# Redesigning a nanobody against an Enterobacterales phage protein

The target is a phage protein from Enterobacterales, possibly a single domain of it: MATNYLQDGGTIDFTNTGKESLKAGAVVMVGDLAGVAHDDILPGMTGVLHTRGVFILPKAAEGVKQGQWLYFGGGTLSGKAEGNQKAGIAWSSAEAADAQVAVRLAE

The starting binder is a nanobody (VHH): EVQLVESGGGLVQPGGSLRLSCAASGRISSINFMAWYRQAPGKGRELVAGITINGFKIYADSVKGRFTISRDNAKNTLYLQMNSLRPEDTAVYYCAAQDSRNTGVIKVDAGFMDYWGQGTLVTVSS

Numbering runs sequentially along each chain, without an antibody scheme. The site centres on the target strand Val54, Phe55 and Ile56, which the binder's CDR3 joins through backbone hydrogen bonds. CDR3 also reaches target His38 and His50, while CDR2 covers a patch around target Gln100 and the framework meets target Trp91.

Every structure and effect described here comes from computational prediction, and none is measured. Each mutant is built on the running best, initially the starting nanobody.

## 1. I58L and K107T

Binder Ile58, in CDR2, rests on target Ala102. Lys107, in CDR3, lies against target Phe55 and hydrogen bonds to the Arg52 backbone. The pair leaves the predicted stability of the complex about unchanged and is not kept.

Leu58 shifts to target Trp91, and Thr107 keeps the Phe55 contact while bonding to the target's Val54 backbone. Binder Asp109 loses its own bond to Val54, so gains and losses may cancel.

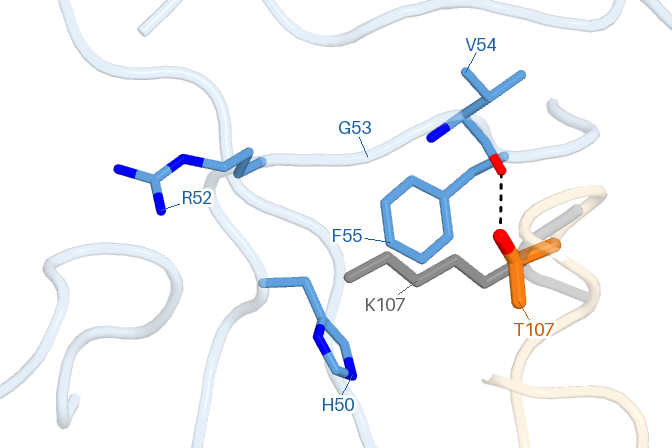
K107T beside target Arg52, Val54 and Phe55, with the old side chain gray, the new one orange and target residues blue. These views use one predicted model apiece and draw its polar contacts as dashes; the description keeps to bonds found in a majority of the models.

## 2. I106L and D109E

In CDR3, Ile106 meets target Ile56 through both backbone and side chain, while Asp109 touches target Gly53 and bonds to the Val54 backbone. These substitutions are predicted to make a much looser binder than the running best, and are dropped.

No reliable pose emerges. Both changes preserve chemical character, which suggests that shape or length matters at one position or both.

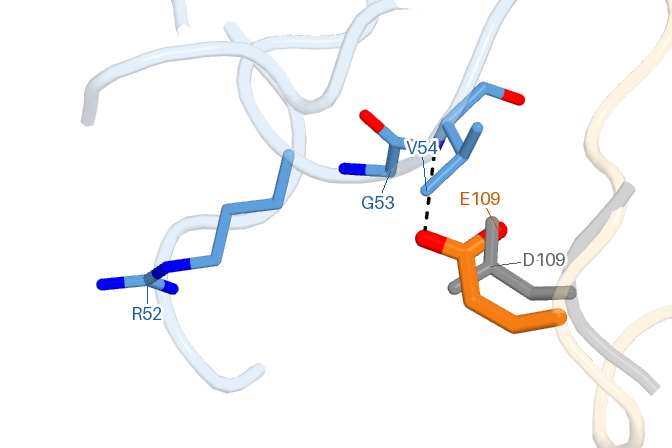
D109E near target Arg52, Gly53 and Val54.

## 3. F33Y and I106V

Binder Phe33, in CDR1, and Ile106 both press against target Ile56. Predicted affinity is severely compromised, so the starting design stays.

The mutant cannot be placed with confidence. An added hydroxyl or a missing methyl could disturb the hydrophobic cluster around Ile56, but their effects cannot be separated.

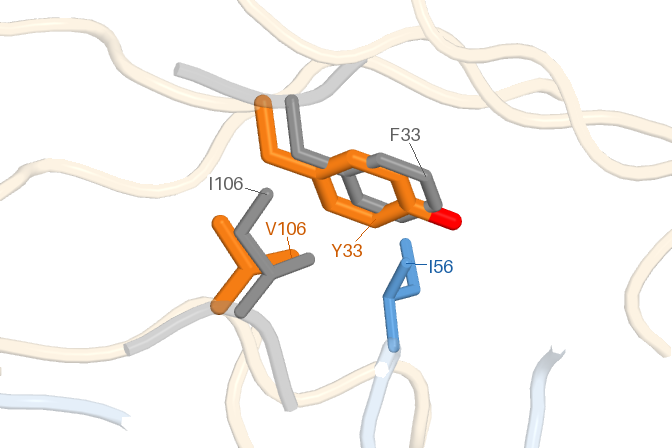
F33Y and I106V around target Ile56.

## 4. D109F

Binder Asp109, next to target Gly53 and Val54, becomes a large aromatic residue. With D109F introduced, predicted affinity falls sharply, and the substitution is discarded.

The pose is uncertain. Mutant 1 loses the Asp109 hydrogen bond at no net cost, so added bulk or lost charge may matter more here than that bond.

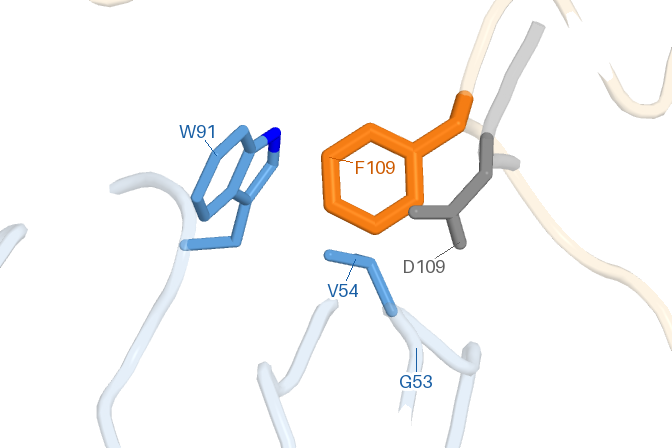
D109F with target Gly53, Val54 and Trp91.

## 5. N54S

Binder Asn54, in CDR2, has no consistent contact with the target. N54S is predicted to preserve affinity, and the running best stays as it is.

Ser54 only grazes target Gln100, as might be expected of a peripheral position.

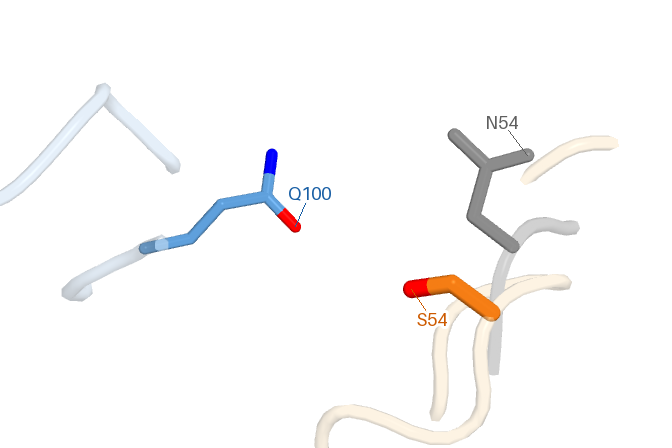
N54S near target Gln100.

## 6. G104P and K107S

In CDR3, Gly104 brushes target Ala24, Gly25 and His38, while Lys107 contacts target Arg52 and Phe55. The predicted binding call is a large gain, and this mutant becomes the running best.

Pro104 settles against target His38 and Asp39. Ser107 retains the Phe55 contact and bonds to the target's Val54 backbone. Binder Val105 also gains a backbone hydrogen bond with target His38, and binder Phe112 now reaches Phe55.

Proline restricts the backbone and may hold the loop in a shape that fits. Thr107 makes the same contacts as serine without a net gain in mutant 1, which points toward proline, though neither substitution is tested alone.

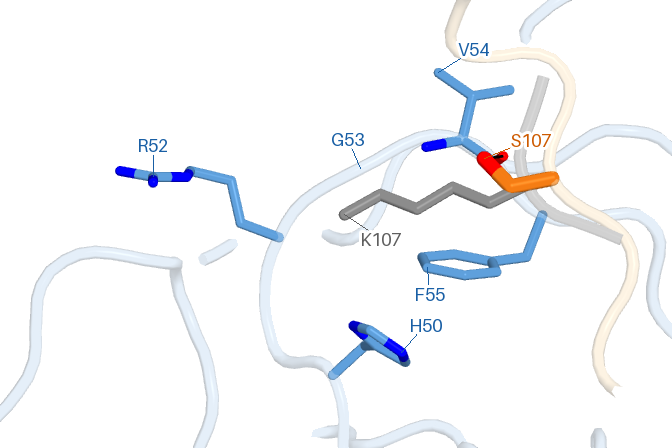
K107S beside target Arg52, Val54 and Phe55.

## 7. F56W and F112A

Phe56, in CDR2, sits among target Ile56, Asp98, Gln100 and Val101. Phe112, in CDR3, covers target His50 and Phe55. The pair is predicted to destabilize the complex greatly and is rejected.

There is no dependable pose to inspect. Tryptophan may be too large for its patch, alanine may leave the other uncovered, or both.

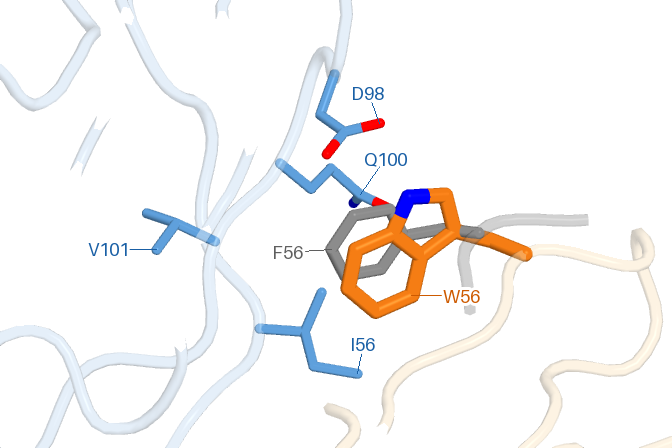
F56W among target Ile56, Asp98, Gln100 and Val101.

## 8. I58V

Binder Ile58, which leans on target Ala102, loses one methyl group. I58V is predicted to make a tighter binder and joins G104P and K107S in the running best.

Val58 only skims target Ser92 and Ala102, so the contacts do not explain the gain. A smaller side chain may let its neighbours seat better.

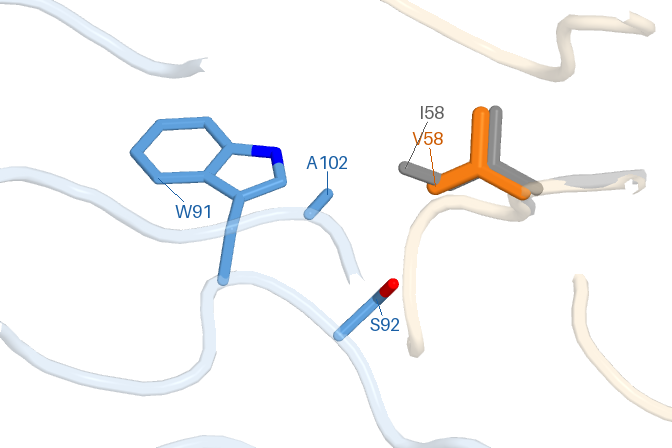
I58V near target Trp91, Ser92 and Ala102.

## 9. T52F

In the running best, Thr52 of CDR2 lies against target Ile56. Computed affinity for T52F is badly compromised, so threonine stays.

No binding mode is clear. Several binder residues already surround Ile56, probably leaving little room for another ring.

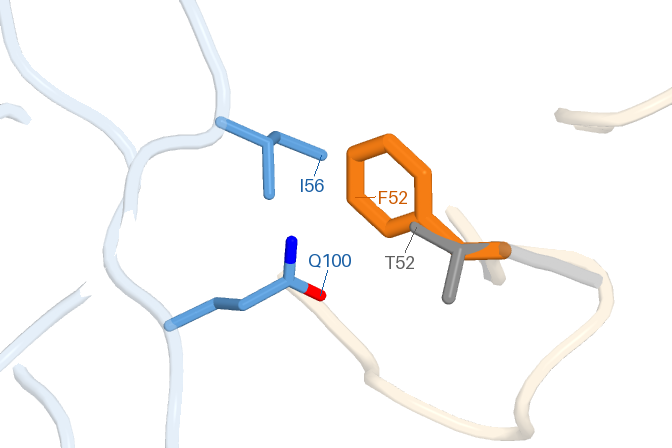
T52F laid onto the earlier design's pose, with target Ile56 and Gln100.

## 10. F56I

Binder Phe56 spans target Ile56, Asp98, Gln100 and Val101. With isoleucine in its place, predicted affinity drops steeply, and the mutant is set aside.

Only the Gln100 contact survives. A shorter, branched side chain apparently cannot bridge this patch as the flat ring does, despite being hydrophobic.

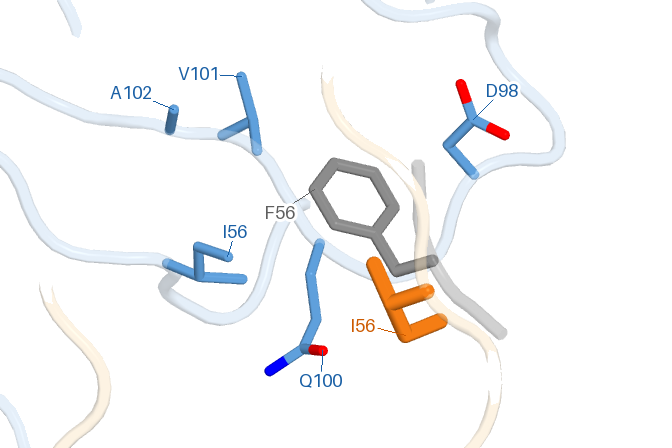
F56I with target Ile56, Asp98, Gln100 and Val101.

## 11. N102T

Asn102, in CDR3, makes glancing contact with target His38. N102T is modelled as affinity-preserving and is not carried forward.

Thr102 touches His38 just as lightly, suggesting that neither side chain contributes much directly.

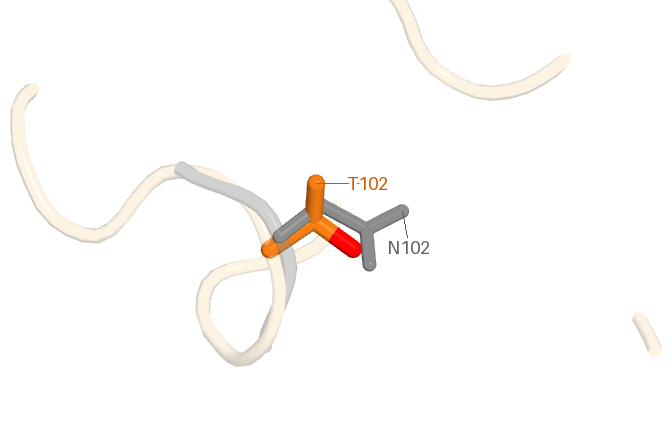
N102T, with no target residue close enough to be drawn.

## 12. I106P and F112G

Binder Ile106 pairs with the backbone of target Ile56, and binder Phe112 rests on target His50 and Phe55. The predicted binding call is a heavy loss, and neither substitution is kept.

The pose is unresolved, but either change could plausibly hurt. Proline lacks the backbone NH used in strand pairing, and glycine removes the aromatic contact entirely.

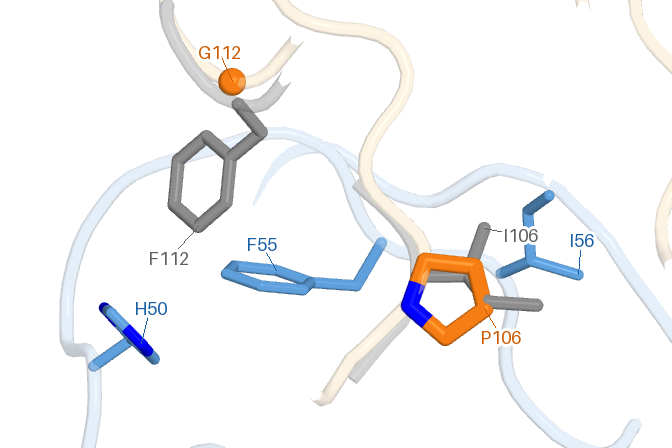
I106P and F112G with target His50, Phe55 and Ile56.

## 13. F56T and T103L

Binder Phe56 covers the patch around target Gln100, while Thr103, in CDR3, contacts target His38. The pair strongly destabilizes the modelled complex and is dropped.

Thr56 hydrogen bonds to Gln100 but gives up the ring's packing, and Leu103 only brushes target His38 and His50. Binder Asp61 gains bonds to target Ser93, while binder Phe112 loses target Phe55. The new polar contacts seem unable to replace the lost packing, consistent with F56I.

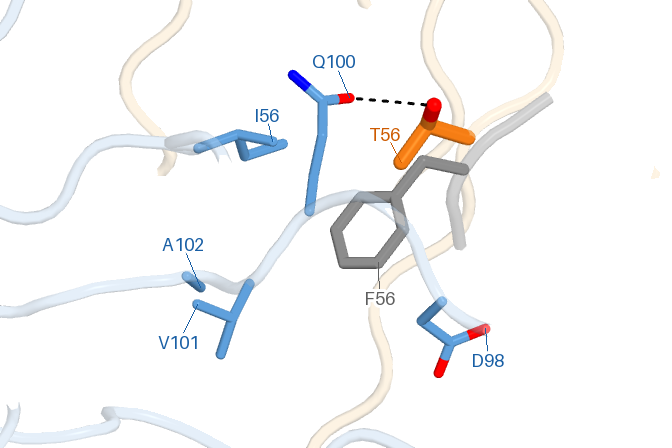
F56T with target Ile56, Asp98, Gln100 and Val101.

## 14. V105L and D109L

In CDR3, Val105 nestles among target Gly25, His38 and Phe55, and Asp109 bonds to the target's Val54 backbone. The mutant is expected to bind far more loosely than the running best and is discarded.

It has no trustworthy pose. D109F already suggests that a bulky hydrophobe suits position 109 poorly, so the effect of V105L remains unknown.

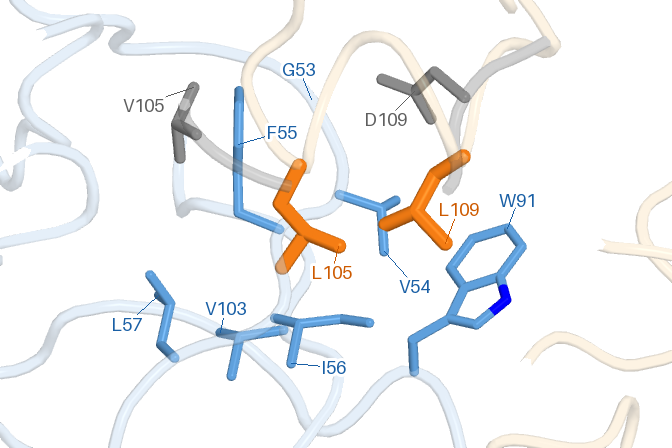
V105L and D109L laid onto the earlier design's pose, with target Gly53 through Leu57, Trp91 and Val103.

## 15. N102I and V108I

Binder Asn102 grazes target His38. Val108, also in CDR3, pairs with the backbone of target Val54 and contacts both Val54 and Ile56. Predicted affinity improves, and both substitutions enter the running best.

Ile108 keeps those contacts and extends to target Trp91. Ile102 has no steady partner, and binder Thr103 no longer rests on His38. Better hydrophobic filling at 108 is the likelier explanation, although it is not isolated.

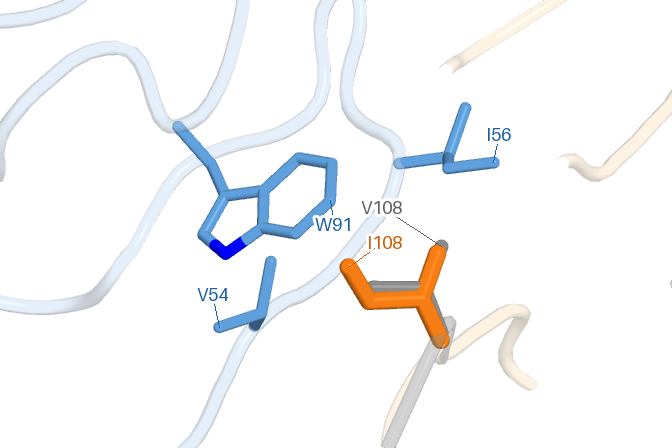
V108I among target Val54, Ile56 and Trp91.

## 16. S107G and I108L

Binder Ser107 bonds to target Val54 and touches Phe55, while binder Ile108 contacts target Val54, Ile56 and Trp91. With both replaced, predicted affinity falls, so the running best stands.

Leu108 keeps the same partners, but Gly107 hardly engages the strand. Binder Thr52 loses target Ile56 and binder Asp109 loses its Val54 bond, though binder Val105 picks up a backbone bond to target His38. The missing hydroxyl, extra flexibility or altered branching could each contribute.

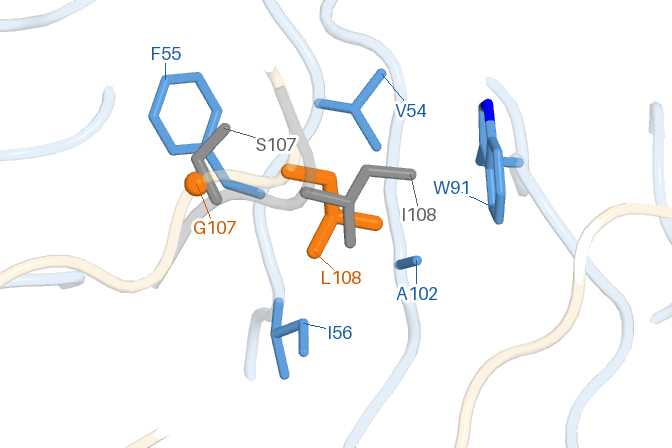
S107G and I108L with target Val54, Phe55, Ile56 and Trp91.

## 17. F56Y and S107M

Binder Phe56 lies across target Ile56, Asp98, Gln100 and Val101, and binder Ser107 meets target Val54 and Phe55. The mutant is predicted to lower affinity greatly and is not kept.

Tyr56 adds contacts with target Ala94 and Ala102 and bonds to the Ser93 and Ala102 backbones, while binder Thr52 bonds to Gln100. Met107 touches target His50 and Phe55 but lacks the Val54 bond, and binder Phe112 loses Phe55. Methionine may crowd Phe112, or burying the tyrosine hydroxyl may cost more than its bonds return.

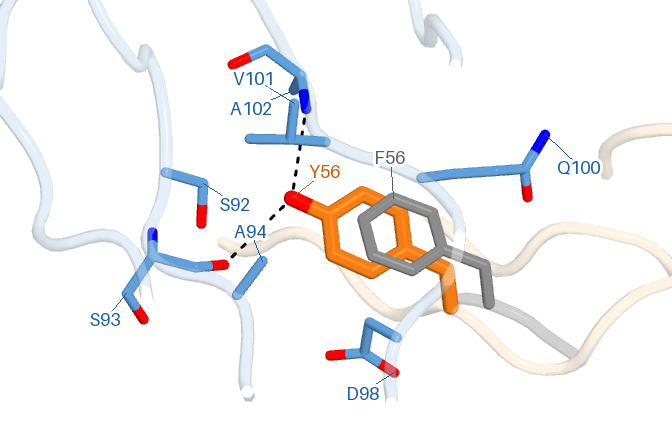
F56Y with target Ser93, Ala94, Asp98, Gln100 and Ala102.

## What this target wants from a binder

The best design carries I58V, N102I, G104P, K107S and V108I: EVQLVESGGGLVQPGGSLRLSCAASGRISSINFMAWYRQAPGKGRELVAGITINGFKVYADSVKGRFTISRDNAKNTLYLQMNSLRPEDTAVYYCAAQDSRITPVISIDAGFMDYWGQGTLVTVSS

It is predicted to bind far better than the start, with a confidently modelled interface.

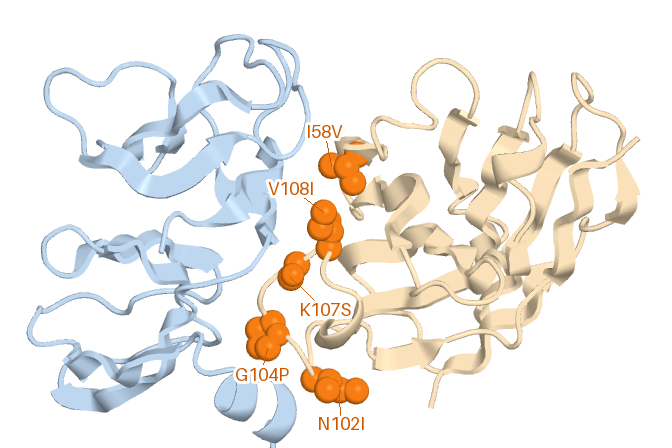
The final complex, with the target pale blue, the binder pale orange and the changed side chains as orange spheres.

The predictions favor a CDR3 that pairs with the target strand from Val54 to Ile56. They prefer isoleucine at binder positions 106 and 108, a small hydrogen-bonding residue at 107 and aspartate at 109. Binder Pro104 and Val105 cover the area around target His38, and Phe112 lays a ring against target His50 and Phe55. Most of these preferences rest on paired substitutions.

Elsewhere on the binder, they favor phenylalanine at 56, which joins Phe33 and a compact Thr52 around target Ile56, and the smaller valine at 58. Framework Leu47 contacts target Trp91 but is untested, while binder positions 54 and 102 appear tolerant.

The predictions argue against bulky rings at binder positions 52 and 109, against disturbing Ile106 or Phe112, and against trading the packing of Phe56 for hydrogen bonds.